# A nanobody against a ChrR cupin-like domain

A proline, set in a loop beside a phenylalanine, was the landmark of this site on the ChrR cupin-like domain protein from Gammaproteobacteria. Every structure and binding outcome here was computed rather than measured.

Target: MIIPFMKENIKWSKTPFSGVEFCWLSEKTENGRTAILKFDDHAELPLHNHPGWEQIYVLEGRLQINSEIYKTNDFALIEGKTDHSILALEPSKYITISQIEGVNIIE

Starting nanobody: EVQLVESGGGLVQPGGSLRLSCTASGMRTRYNMMGWYRQAPGNQRELAATILSSGDTDYADSVKGRFTISRDKNTVYLQMNSLKPEDTAVYYCHLDLGFGFYDENGYWGQGTQVTVSS

Numbering ran sequentially along each chain, without an antibody scheme. The proline was the target's P16. Each design applied edits to the parent sequence, the best nanobody up to that point.

## The proline loop and its surroundings

M33L/D96I was predicted to strengthen binding greatly. In CDR1, leucine kept methionine's contacts with target K14, T15 and P16. In CDR3, isoleucine reached P16, where aspartate had lacked a steady partner, and binder F101 shifted toward that loop from target W24 and L37. A hydrocarbon plausibly suited the proline ring better than a charge, though neither edit was isolated. This became the parent sequence.

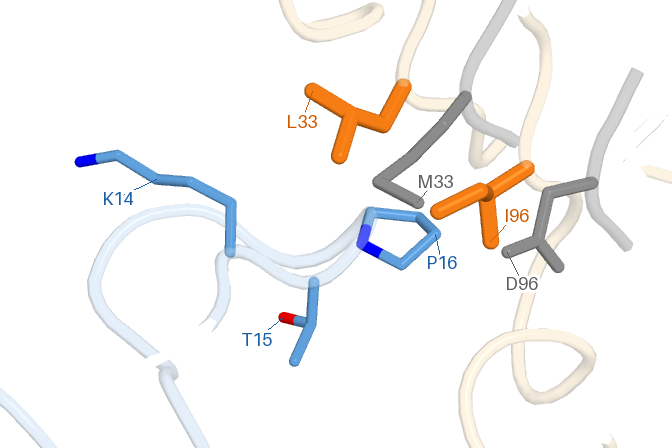
M33L/D96I beside target K14, T15 and P16, with old side chains gray, new ones orange and target residues blue. Each close-up shows one of several predicted models, with close polar atoms joined by dashes; only those that persist from model to model count as bonds in the text.

D56R/F101P was expected to reduce affinity sharply. The binder's D56, in CDR2, had hydrogen-bonded to target S18, while its F101 lay against target T15, P16, F17 and F22. The design could not be placed reliably, so losing those interactions was only a possible cause.

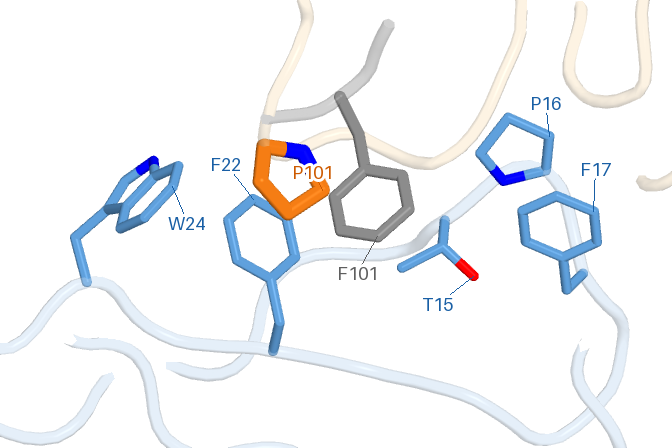
F101P laid onto the parent's pose, near target T15, P16, F17 and F22.

F101P/E104K was predicted to weaken binding severely. Proline sat against target F22, W24, A35 and L37, leaving the P16 loop that phenylalanine had covered. Also in CDR3, the charge reversal removed a salt bridge to target R33. Either loss could have mattered.

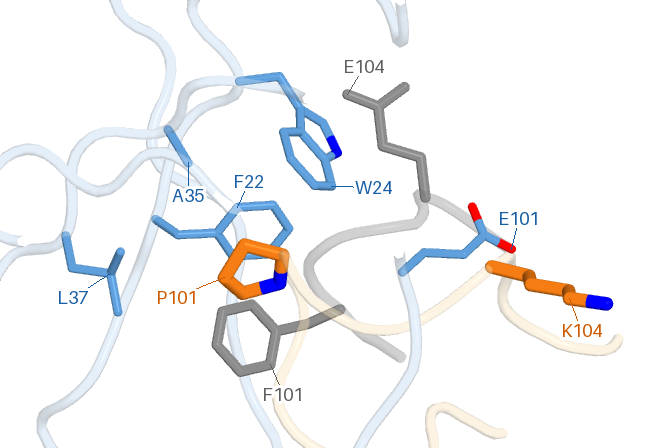
F101P/E104K near target F22, W24, L37 and E101, with the parent laid onto the new pose.

N32W/L97W was expected to enhance affinity. These CDR1 and CDR3 positions only grazed target P16, both before and after, so the contacts did not explain the gain. Both tryptophans were carried forward into the parent sequence.

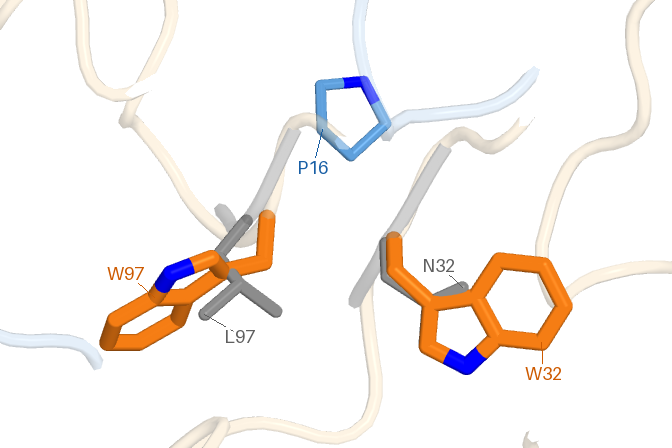
N32W/L97W near target P16.

## The hydrophobic patch and the flanking loops

For W97L/F99I, the prediction was weaker binding. In CDR3, F99 had rested on a largely hydrophobic patch of target F17, L45, P46, H48, V103 and I105. The smaller isoleucine lost L45, and binder T29 let go of target I105 and E107. Undoing the tryptophan might also have contributed, although position 97 still brushed P16.

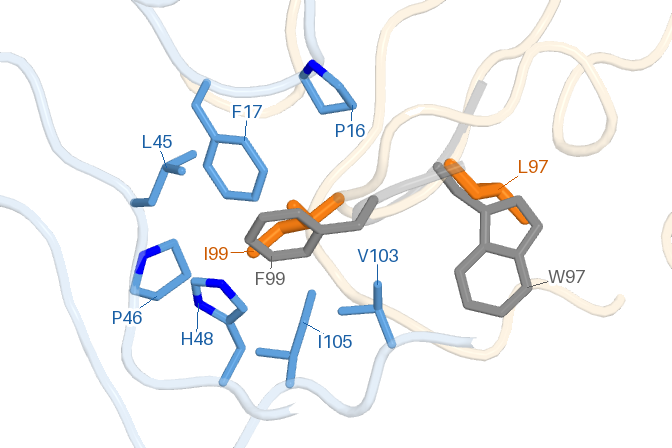
W97L/F99I among target P16, F17, L45, H48 and I105.

R30L/L52F was expected to reduce affinity substantially. Leucine could not keep the salt bridge from CDR1 to target E107. In CDR2, phenylalanine added target F17 to the existing P16 and S18 contacts, but binder D58 lost its packing against target K14. The extra aromatic contact apparently did not make up for the losses.

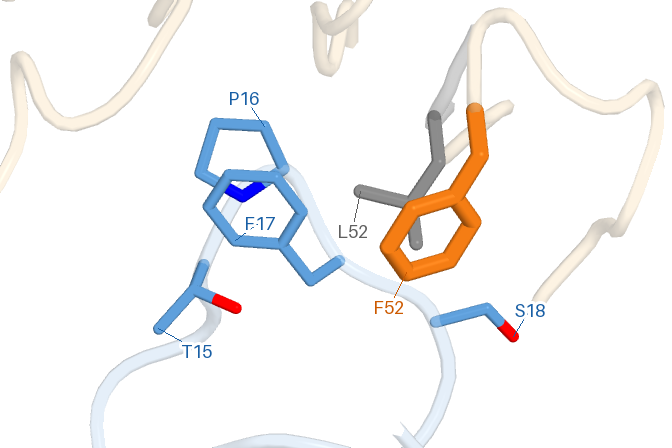
L52F beside target P16, F17 and S18.

With S54A/G98F, binding was predicted to weaken greatly. The CDR2 serine had merely skimmed target S18, and alanine found no steady partner. The new CDR3 ring made little contact itself, while binder F99 lost target I105 and binder F101 lost target P16 and F17. Replacing a flexible glycine may have displaced its neighbours.

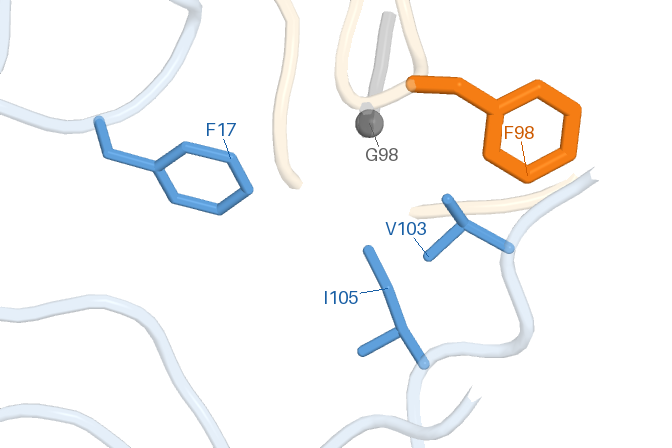
G98F near target F17, V103 and I105.

L52F/I96N was expected to lower affinity steeply. Phenylalanine now lay along target K14, T15 and P16, and binder L33 lost its hold on the first two. Polar asparagine gave up isoleucine's contact with P16. Together, the edits seemed to unsettle the nonpolar cover over that loop.

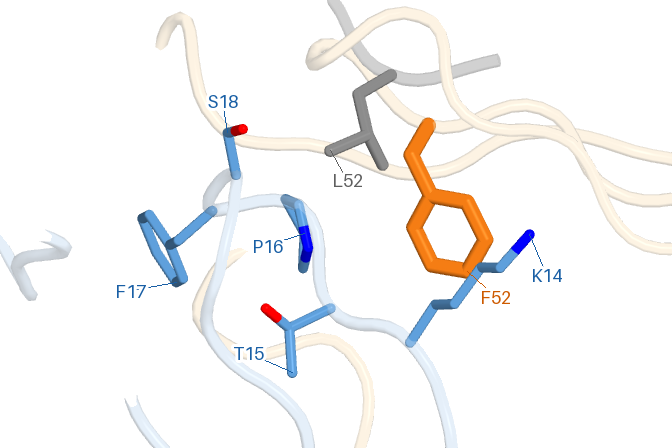
L52F along target K14 through S18.

Y31I/T50D was predicted to weaken binding drastically. The CDR1 tyrosine had spanned target F17, P46 and I105, whereas the CDR2 threonine hardly reached target K14. Losing the broad ring was a plausible cost, but there was no dependable pose to check.

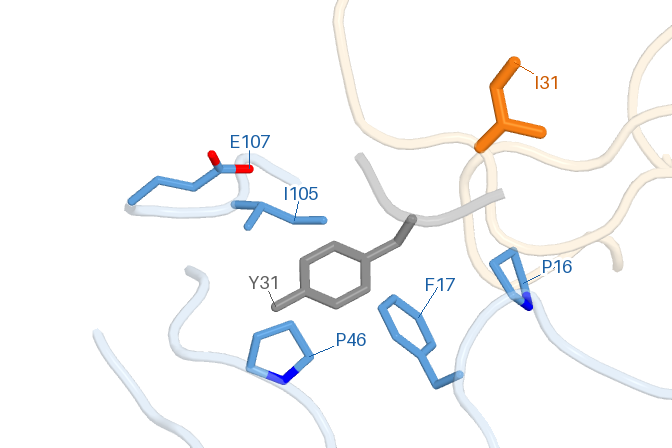
Y31I laid onto the parent's pose, near target F17, P46 and I105.

## CDR3 and its neighbours

I96V/F99S brought a large expected reduction in affinity. Valine still touched target P16, but serine kept only V103 from the target's hydrophobic patch. That pointed toward the small, polar serine as the likelier cause, without clearing valine.

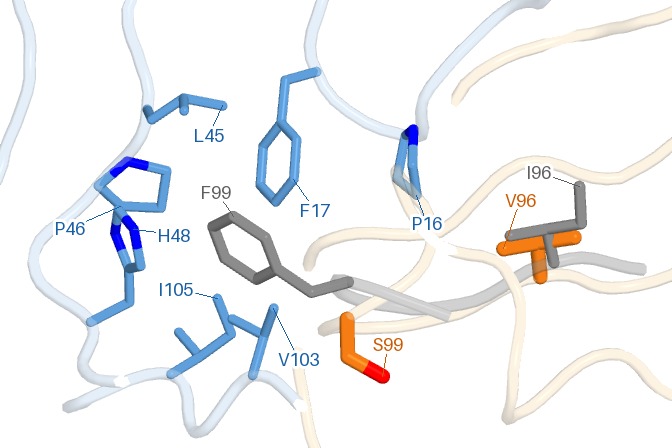
I96V/F99S among target P16, F17, H48, V103 and I105.

L52I/G98W was predicted to weaken binding. Isoleucine preserved the contacts with target P16 and S18. Tryptophan, unlike glycine, pressed against target F17, H48, V103 and I105, but binder F99 surrendered the last three and moved toward target T15, V20 and L37. The two aromatic side chains appeared to compete for one surface.

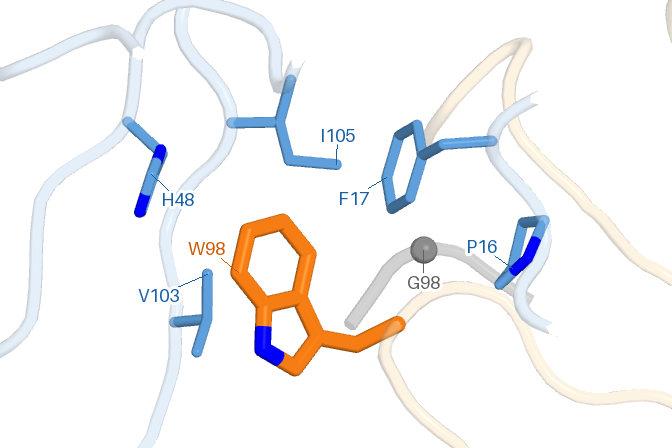
G98W beside target F17, H48, V103 and I105.

With T50I/D103R, affinity was expected to fall. Isoleucine gained packing against target K14. The CDR3 aspartate had skirted target I100 through V103, and arginine made no lasting contact. These small changes left the result unexplained.

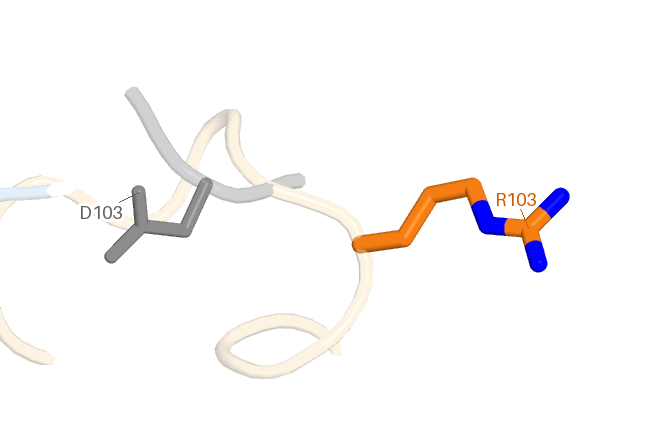
D103R with the parent laid onto the new pose and no target residue close enough to draw.

D56R/F99M was predicted to weaken binding severely. The edits removed the aspartate that bonded to target S18 and swapped the ring on the hydrophobic patch for a flexible chain. As in the earlier design containing D56R, no trustworthy pose emerged, but both designs had also lost a phenylalanine.

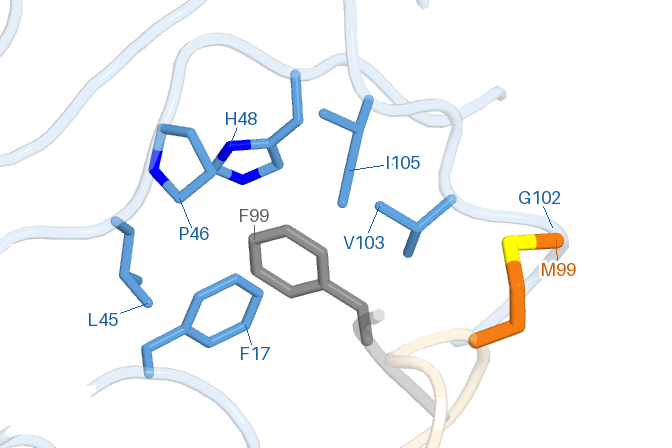
F99M laid onto the parent's pose, near target F17, L45, H48 and V103.

I96D/F99I was expected to reduce affinity greatly. The restored aspartate scarcely met target P16, and isoleucine held only V103 of the target's patch. Binder T29 and Y102 lost contacts too. This fitted a preference for nonpolar chemistry beside the proline.

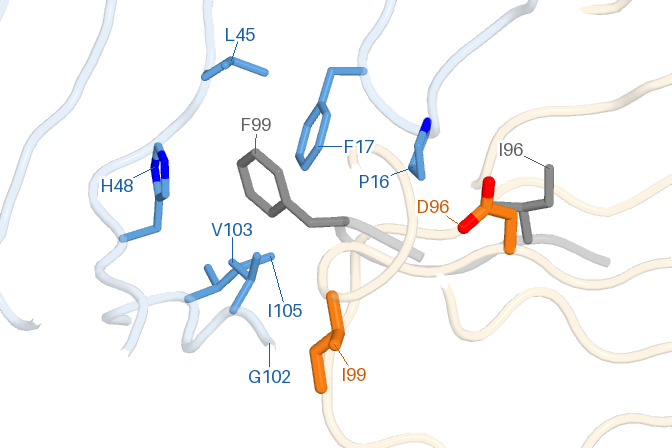
I96D/F99I among target P16, F17, H48 and V103.

For F99I/D103E, binding was predicted to weaken. This time isoleucine reached all of phenylalanine's partners, while glutamate had no steady contact and binder T29 lost its hydrogen bond to target E107. A branched side chain perhaps fitted that surface less well than a flat ring, even when it touched the same residues.

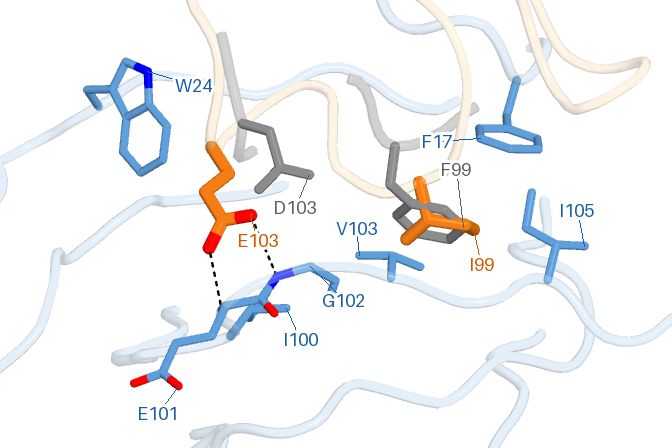
F99I/D103E near target F17, I100, E101, V103 and I105.

F99Y/F101L was expected to reduce affinity. Tyrosine gained target H50 but lost F17, P46 and I105, suggesting that an aromatic ring alone did not ensure the fit. Leucine met target F22 and W24, giving up the P16 loop. Either the added hydroxyl or the missing ring could have been responsible.

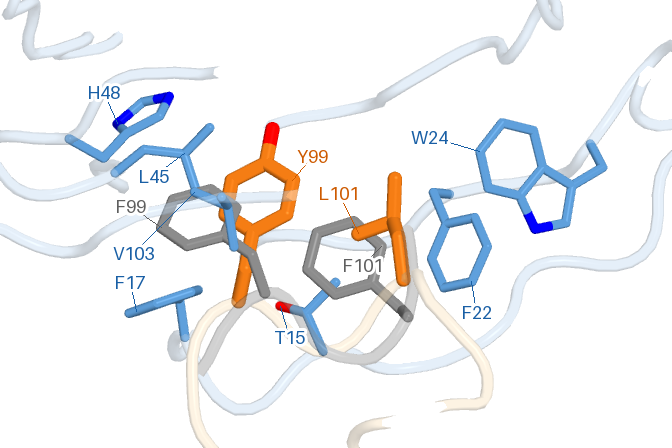
F99Y/F101L among target F17, F22, W24, L45 and H48.

L33P/F101P was predicted to weaken binding profoundly. Both replaced residues had covered the target's P16 loop. Prolines offered less reach and could have distorted CDR1 and CDR3, though the model gave no reliable placement.

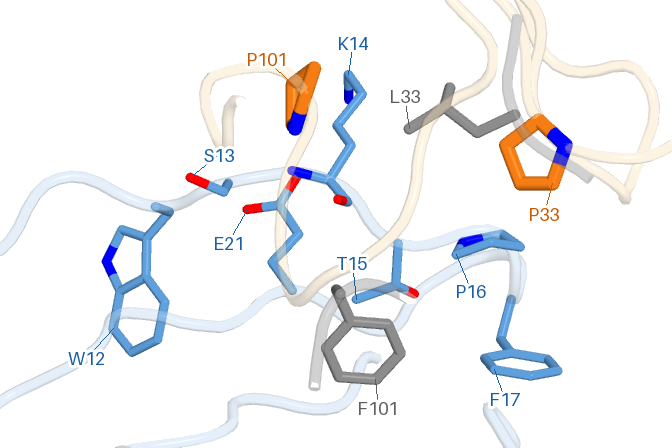
L33P/F101P laid onto the parent's pose, near target K14, T15, P16 and F17.

## The whole interface

The best design carried N32W/M33L/D96I/L97W. It was predicted to bind far more strongly than the starting nanobody, with moderate confidence in the modelled interface.

Final nanobody: EVQLVESGGGLVQPGGSLRLSCTASGMRTRYWLMGWYRQAPGNQRELAATILSSGDTDYADSVKGRFTISRDKNTVYLQMNSLKPEDTAVYYCHLIWGFGFYDENGYWGQGTQVTVSS

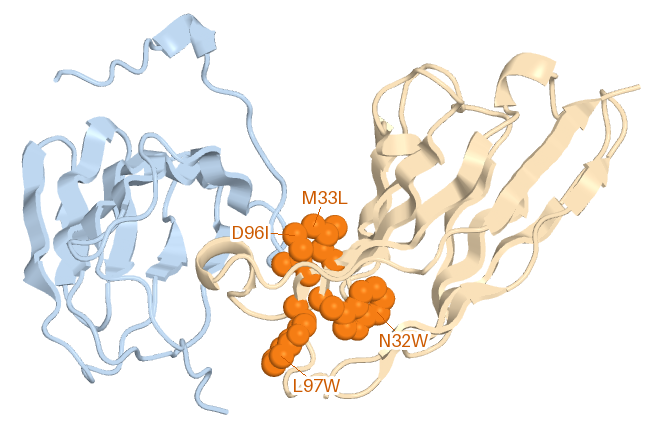
The final complex, with the target pale blue, the binder pale orange and the N32W/M33L/D96I/L97W side chains as orange spheres.

So what did this target want? Around its P16, the predictions favored nonpolar cover from binder L33, L52, I96 and F101. On its patch around F17 and I105, they favored the rings of binder Y31 and F99. Every design replacing F99 or F101 fared worse, though always with a second edit present. Binder W32 and W97 were favored as a pair, for reasons the contacts did not reveal.

At the edges, the favored designs kept polar links from binder T29 and R30 to target E107, from binder D56 to target S18, and from binder D58 to target K14. Within the limits of paired edits, the predictions argued against bulk at binder position 98, polar side chains at 96, phenylalanine at 52, and proline in place of the residues covering the target's proline loop.